# Nanobody variants against the toxin RelE

The target is the bacterial addiction module toxin RelE.

Target sequence: MRPERPLLWVASSKRDYREFPSRVQDGFGFELYLAQTGQHPPSAKPLRGFGSGTLELVEDFDGDTYRTVYTVRFGEAIYVLHAFKKKSKRGIKTPQSDIDLIRRRLRDAEQDHAQRFKKESKR

Starting nanobody, numbered sequentially along its chain: QVQLQESGGGLVQAGGSLRLSCTTSGFKGPGYFESWFRQAPGEEREFVGAINSSFTYEIYADSVKGRFTISRDNAKNTFYLQMNSLKTEDTAVYYCAARDKVNTFGTISKPEMYWGQGTQVTVSS

Folding the sequences together gives this model.
Amino acid sequence: MRPERPLLWVASSKRDYREFPSRVQDGFGFELYLAQTGQHPPSAKPLRGFGSGTLELVEDFDGDTYRTVYTVRFGEAIYVLHAFKKKSKRGIKTPQSDIDLIRRRLRDAEQDHAQRFKKESKR
Amino acid sequence: QVQLQESGGGLVQAGGSLRLSCTTSGFKGPGYFESWFRQAPGEEREFVGAINSSFTYEIYADSVKGRFTISRDNAKNTFYLQMNSLKTEDTAVYYCAARDKVNTFGTISKPEMYWGQGTQVTVSS
Repeated sequence: MRPERPLLWVASSKRDYREFPSRVQDGFGFELYLAQTGQHPPSAKPLRGFGSGTLELVEDFDGDTYRTVYTVRFGEAIYVLHAFKKKSKRGIKTPQSDIDLIRRRLRDAEQDHAQRFKKESKR
Repeated sequence: QVQLQESGGGLVQAGGSLRLSCTTSGFKGPGYFESWFRQAPGEEREFVGAINSSFTYEIYADSVKGRFTISRDNAKNTFYLQMNSLKTEDTAVYYCAARDKVNTFGTISKPEMYWGQGTQVTVSS
């Protein structure tokens, strides 16, 4: 199995994730581990509008839908961009505020990656 | 100390079935994901399937979905991999493993993965 890539949490994403029910945290935690080792997590799907390297994990629990968005776009690390709960309602898509937050945090992750791994790209 | 031991590997014809067992000891309460991985000659070790300690969450690699099933017998401290409709590409050393879920929420620190020694499964045509 491939070495684990580090898992880095952007802004409040870790705190928001920790507010999930413990069963949801367990499920996403194992799927994030699979992603860290280069495996494809079973619930992972590309997030529409963000290319193939930004993915969303989904878990339904006790009538609510939980989502965790992460990116593998920056090779050396996995960045968790956003963790949120969405009450199930007919026809409801990801709210624009969550989309805008993910886009902003993807830029933050890009900056962090450039700074954190700058020496490795010197060659 | 957490220990895992596989058994039940062997030679089986394509289309056949085999059940692997993983006997566990030293677990410190609930909170482990119990899982199976496999490694074919010259390949990287790959994920097969996992089940959480409360049996409310199970996941399988696409290559084995519908053919392989994980179950657990708590009275025997044993979890199983039932393999049906075996194919020659299922030939590998199979490892049981357990991951402490507490380490999933750590930052970059290494979560512990505990491994068995492996058992050979050979599927002949």

All structures and binding effects described here are computed, not measured.

1. With p.Thr107Phe in the nanobody's CDR3, computed binding goes down. Threonine only grazes target Leu7, and the phenylalanine version has no reliable modelled pose. The ring may be too bulky here, but so slight a contact explains little.

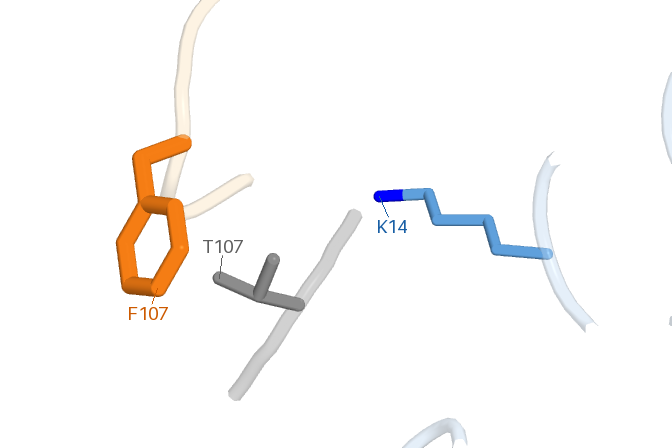
The p.Thr107Phe variant is laid onto the earlier pose near target Lys14, with the old side chain gray, the new one orange and target residues blue. The close-ups each come from a single predicted structure, whose polar contacts are dashed; only those that persist from model to model count as bonds in the text.

2. Combining p.Ala50Ile, p.Arg99Gly and p.Lys110His is predicted to be deleterious. In the starting design, Ala50 in CDR2 rests against target Phe30. In CDR3, Arg99 forms a salt bridge with target Glu4 and leans on target Tyr33, while Lys110 brushes that same glutamate. The candidate cannot be placed with confidence, perhaps because isoleucine crowds the ring or glycine gives up the charge pair.

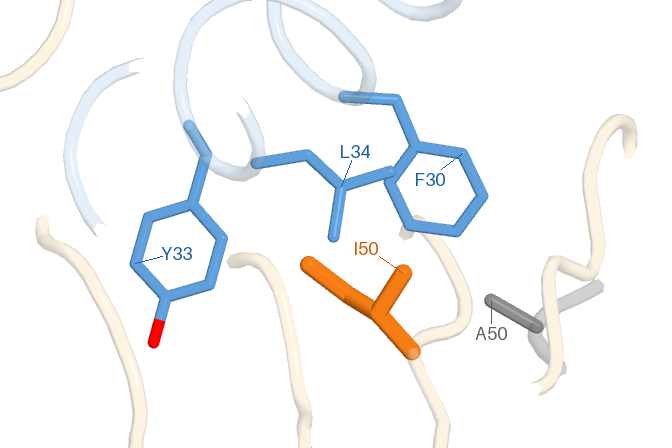
The replacement p.Ala50Ile is shown with target Phe30, Tyr33 and Leu34.

3. Computed binding goes down with p.Tyr57Phe, p.Thr104Gly and p.Met113Glu. Phenylalanine lacks the hydroxyl that Tyr57 can use in its hydrogen bond to target Glu31. Glycine removes the side chain beside target Gly29, and glutamate puts a charge where methionine meets target Tyr33. No dependable pose emerges to suggest which matters most.

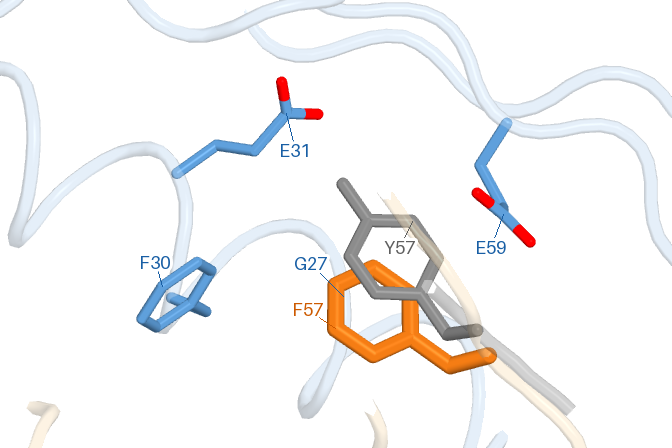
Target Gly27, Phe30, Glu31 and Glu59 surround p.Tyr57Phe.

4. The candidate carrying p.Phe33Ile, p.Ile59Asp and p.Thr104Gly is predicted to be neutral, so the starting design remains the running best. The pose nevertheless shifts. Ile59 in CDR2 lies against target Glu31 and Pro42, whereas Asp59 makes a salt bridge with target Arg2 and hydrogen bonds with target Tyr33 and Gln39. Binder position 33 trades target Asp26 for Tyr33, and the Gly104 backbone bonds to target Lys14. Losses may offset these gains, as binder Phe47 leaves target Phe30 and Leu34.

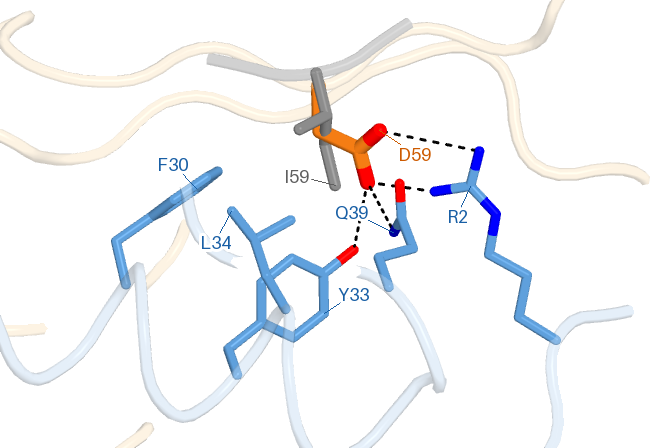
The old binder is laid onto the new pose to show p.Ile59Asp with target Arg2, Phe30, Tyr33, Leu34 and Gln39.

5. Together, p.Arg99Tyr, p.Lys101Glu and p.Thr107Asp send computed binding down. They remove the positive charges that pair binder Arg99 with target Glu4 and binder Lys101 with target Asp26. No trustworthy pose results, possibly because a more acidic CDR3 is repelled by those target carboxylates.

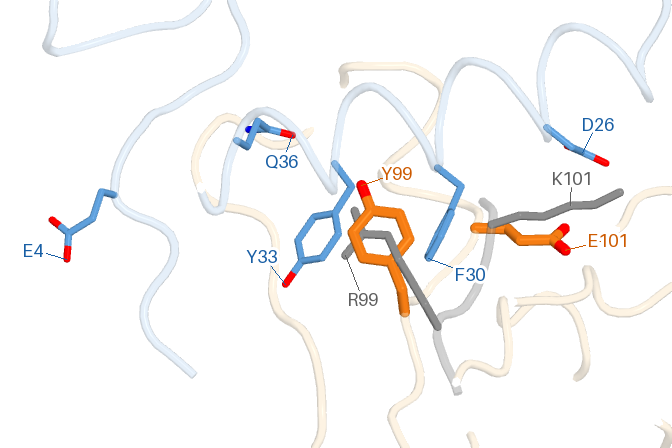
Both p.Arg99Tyr and p.Lys101Glu appear with target Glu4, Asp26, Phe30, Tyr33 and Gln36.

6. With p.Ile59Asp, p.Lys101Ser and p.Thr104Gly, computed binding goes up sharply, and this candidate becomes the running best. The pose shifts, and Asp59 again engages target Arg2, Tyr33 and Gln39 while nestling against target Phe30 and Leu34. Ser101 gives up the lysine's salt bridge to target Asp26, which gains a hydrogen bond from binder Asn52. Gly104 makes no lasting contact. The contrast with candidate 4 suggests that a short side chain at 101 suits this arrangement, although binder position 33 also differs.

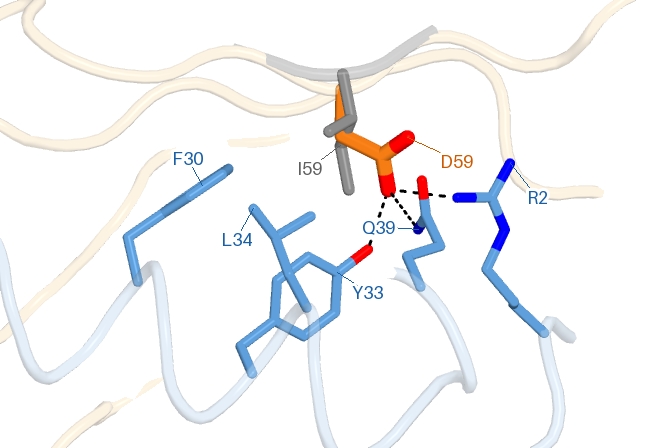
Target Arg2, Phe30, Tyr33, Leu34 and Gln39 frame p.Ile59Asp, with the old binder laid onto the new pose.

7. The reversal p.Asp59Ile is predicted to be strongly deleterious. Isoleucine can neither pair with target Arg2 nor accept side-chain hydrogen bonds from target Tyr33 and Gln39, and the nanobody no longer settles into a credible pose. This single replacement isolates the value of Asp59, which stays.

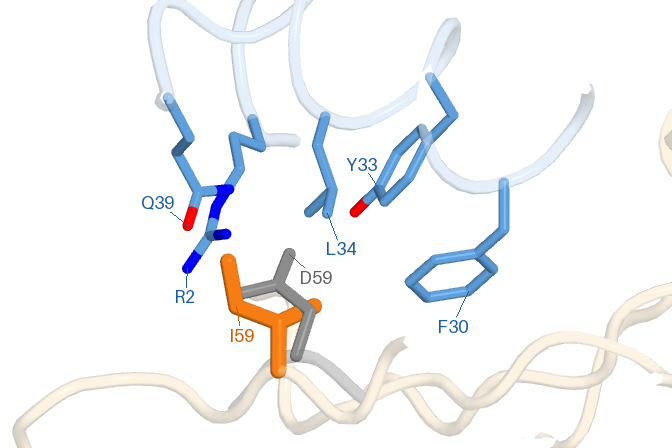
The p.Asp59Ile variant is laid onto the earlier pose beside target Arg2, Phe30, Tyr33, Leu34 and Gln39.

8. On its own, p.Phe33Ile in CDR1 is predicted to be beneficial and joins the running best. Isoleucine keeps the packing against target Phe30 and Tyr33, while binder Pro30 gains contact with target Gln25. A smaller hydrophobic side chain may let the loop sit closer. This design differs from candidate 4 only by serine in place of lysine at 101, so that replacement also earns credit.

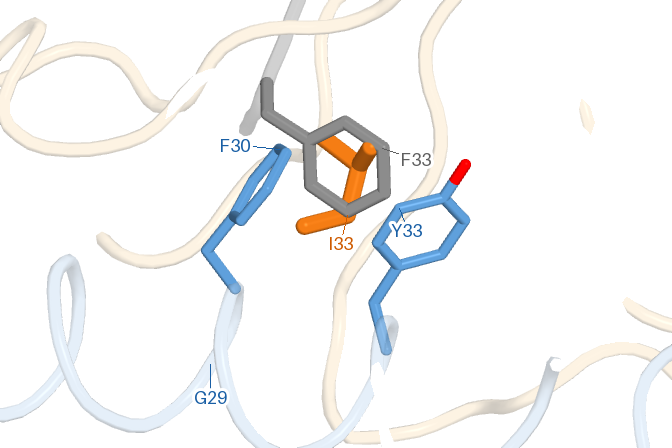
The replacement p.Phe33Ile sits beside target Gly29, Phe30 and Tyr33.

9. Adding p.Asn52Phe, p.Glu58Thr and p.Phe105Gly drives computed binding far down. Phe52 reaches target Gly29, Phe30 and Tyr33 but forfeits the asparagine's hydrogen bond to target Asp26. Binder Pro30 and Ile33 also lose packing, so the new ring may displace CDR1. The other replaced residues have little contact to lose, though they could affect loop shape.

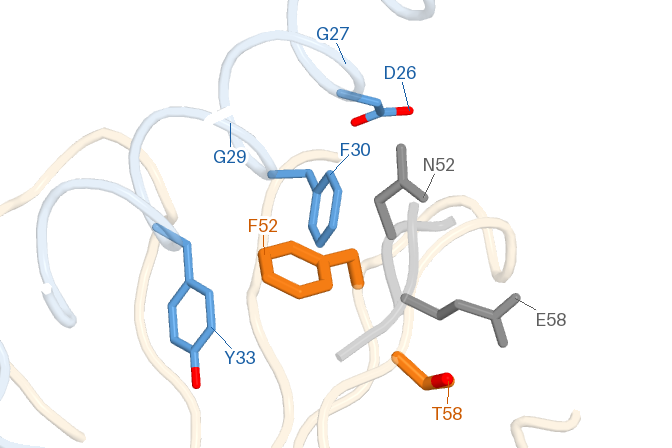
Both p.Asn52Phe and p.Glu58Thr are drawn with target Asp26, Gly27, Gly29, Phe30 and Tyr33.

10. The set p.Tyr32Val, p.Ser101Gly and p.Phe105Arg is predicted to be highly deleterious. Glycine loses the serine's fit against target Gly29, while Val32 and Arg105 merely skim target Asp26 and Lys14, respectively. Binder Ile108 also comes away from target Pro6 and Phe117, which suggests a wider disturbance of CDR3.

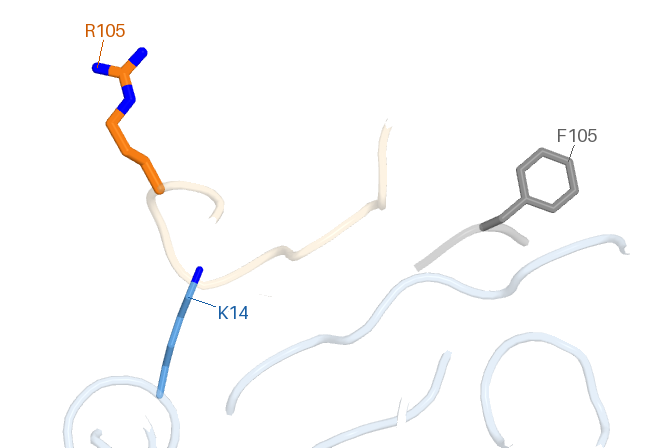
The old binder is laid onto the new pose to show p.Phe105Arg near target Lys14.

11. Computed binding goes down steeply with p.Gly31Leu, p.Tyr57His and p.Ser101Met. His57 hydrogen bonds to target Glu59 instead of Glu31 and loses target Pro42. Met101 lies against target Gln25 and Asp26 instead of Gly29, and Leu31 adds little. Binder Phe105 gains packing on target Trp9 and Tyr17, but binder Pro30 and Val102 lose contacts, so the larger side chains may unsettle both loops.

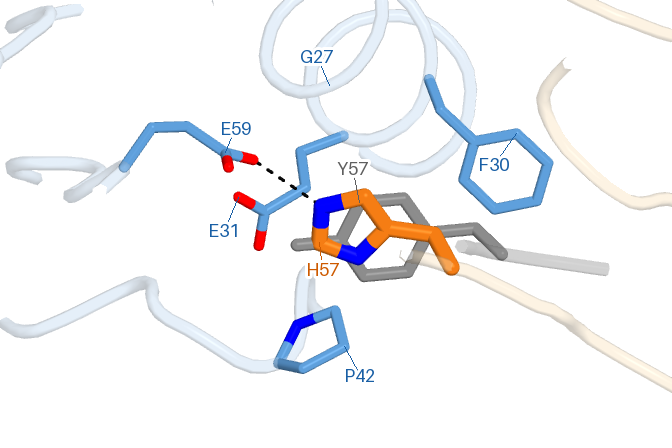
Target Gly27, Phe30, Glu31, Pro42 and Glu59 are drawn around p.Tyr57His.

12. A candidate with p.Gly31Lys, p.Ser53Arg and p.Ser101Gly is predicted to be strongly deleterious. Neither new positive charge forms a salt bridge with nearby target Asp26, and Arg53 simply keeps the existing backbone hydrogen bond. Position 101 loosens from target Gly29 and binder Pro30 loses target Gln25, either of which may contribute.

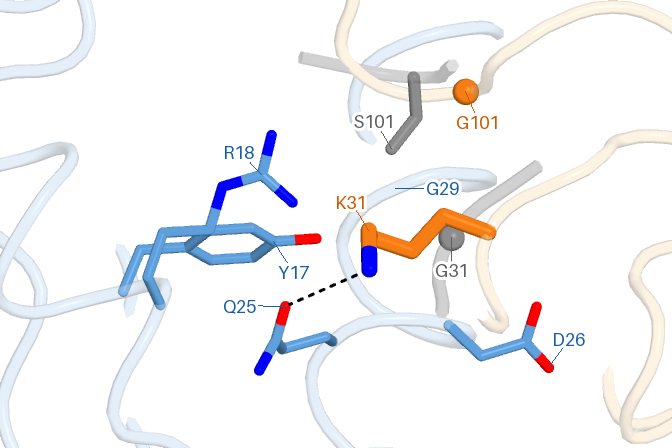
The replacements p.Ser101Gly and p.Gly31Lys appear with target Tyr17, Arg18, Gln25, Asp26 and Gly29.

13. Under p.Pro30Ser, p.Ser53Asn and p.Ile108Met, computed binding goes far down. Pro30 makes a backbone hydrogen bond to target Arg18 and fits against target Ser22 and Gln25, all of which serine scarcely reaches. Met108 loses the isoleucine's hold on target Pro6 and Phe117, while Asn53 preserves the backbone bond to target Asp26. A new hydrogen bond from binder Thr107 to target Arg116 apparently cannot compensate.

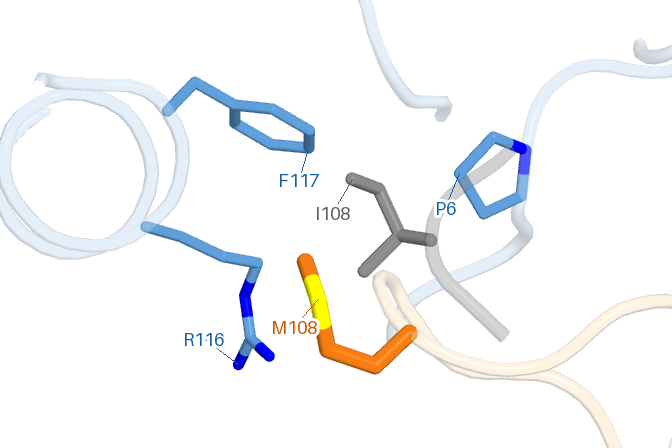
The replacement p.Ile108Met is shown with target Pro6, Arg116 and Phe117.

14. The replacement p.Ser101Thr is predicted to be highly deleterious. Both residues sit against target Gly29, though binder Asp59 loses its packing on target Leu34. The extra methyl group may nudge a tight interface, but the contacts do not explain so large an effect.

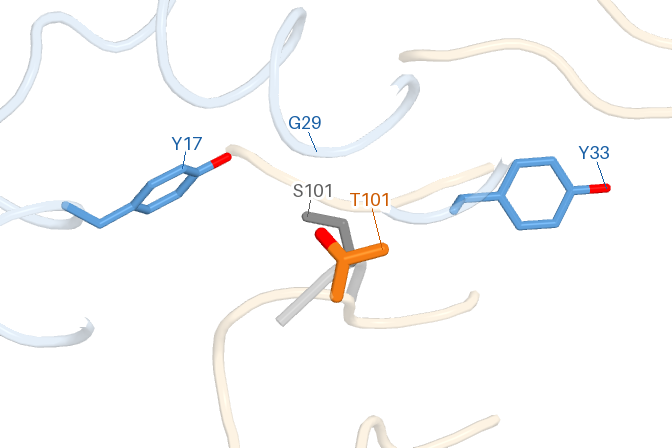
Target Tyr17, Gly29 and Tyr33 are drawn beside p.Ser101Thr.

15. With p.Gly31Asn, computed binding goes down. Asparagine presses against target Gln25 and Asp26, which glycine only brushes, but neighboring binder Pro30 loses its own contact with that glutamine. Glycine may permit a CDR1 shape worth more than the added packing.

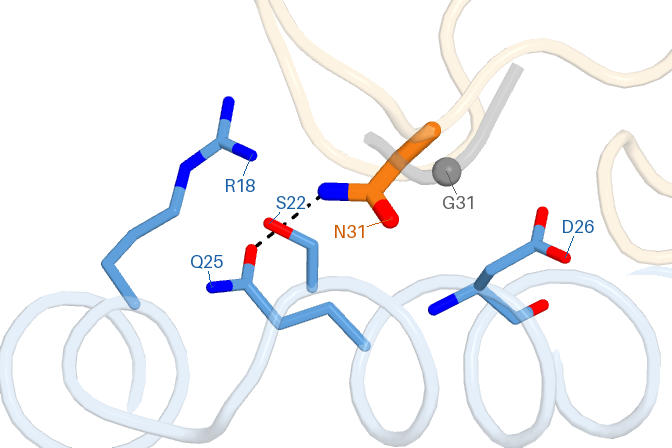
The replacement p.Gly31Asn appears with target Arg18, Ser22, Gln25 and Asp26.

16. Introducing p.Gly31His, p.Tyr32Met and p.Asn52Thr takes computed binding sharply down. Gly31 and Tyr32 touch the target only lightly, whereas Asn52 bonds to target Asp26 and rests on target Phe30. Threonine may be too short to keep that bond, but without a reliable pose the cause stays open.

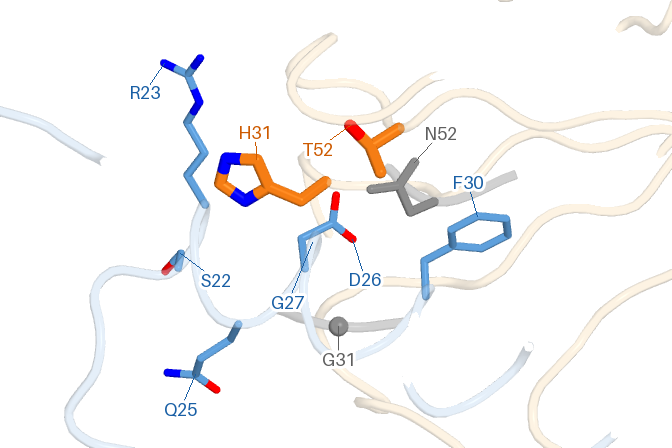
Both p.Asn52Thr and p.Gly31His are shown with target Ser22, Arg23, Gln25, Asp26, Gly27 and Phe30.

17. The combination of p.Ile33Asn, p.Thr56Asp and p.Gly104Asn is predicted to be strongly deleterious. Ile33 lies against the rings of target Phe30 and Tyr33, where a polar amide is probably a poor match. Thr56 just reaches target Arg23 and Gly27, and Gly104 grazes target Leu7. The candidate has no convincing pose, and the replacements' effects cannot be separated.

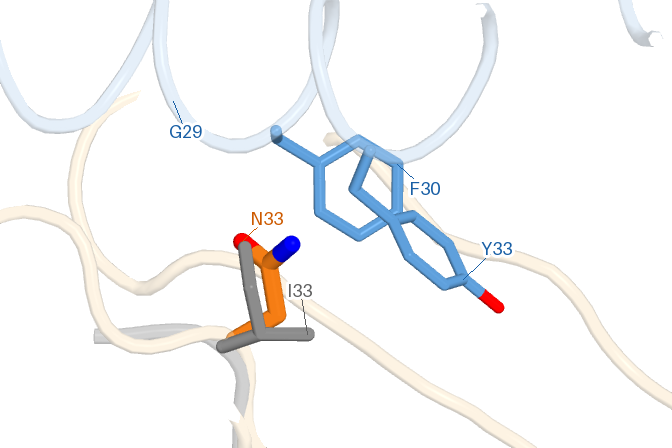
Target Gly29, Phe30 and Tyr33 surround p.Ile33Asn.

The best design overall is candidate 8, which carries p.Phe33Ile, p.Ile59Asp, p.Lys101Ser and p.Thr104Gly. Its computed binding is far above that of the start, and its interface is predicted with moderate confidence.

Final sequence: QVQLQESGGGLVQAGGSLRLSCTTSGFKGPGYIESWFRQAPGEEREFVGAINSSFTYEDYADSVKGRFTISRDNAKNTFYLQMNSLKTEDTAVYYCAARDSVNGFGTISKPEMYWGQGTQVTVSS

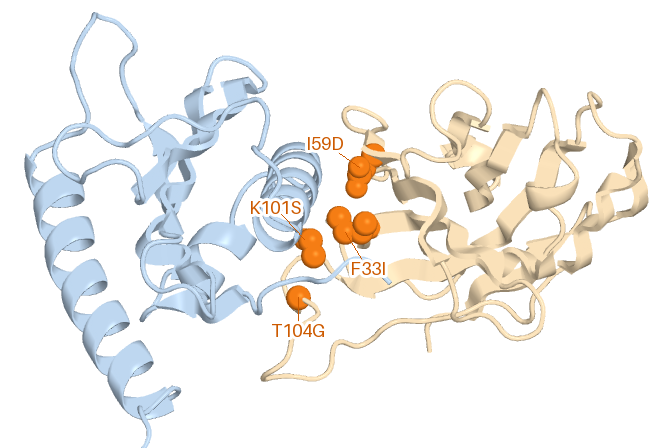
The final complex shows the target in pale blue and the binder in pale orange, with side chains that differ from the start as orange spheres.

Against RelE, the predictions favor a CDR2 rich in polar contacts. Aspartate at binder position 59 has the clearest support, engaging target Arg2, Tyr33 and Gln39. Binder Asn52, Ser53 and Ser54 hydrogen bond to target Asp26, and binder Tyr57 to target Glu31. In CDR1 the predictions favor a moderately sized hydrophobic residue at 33 against target Phe30 and Tyr33, along with proline at 30 and glycine at 31.

In CDR3 they favor serine at 101, close against target Gly29. Binder Arg99 and Asp100 pair with target Glu4 and Arg18, binder Val102 fits among target Trp9, Lys14, Tyr17 and Arg18, and binder Ile108 covers target Pro6 and Phe117. Among these binder positions, only 31, 33, 59 and 101 are isolated by single differences, so the rest are less certain. The predictions argue against isoleucine at 59, against enlarging 101 even to threonine, and against added bulk that gains contacts at the expense of existing loop packing.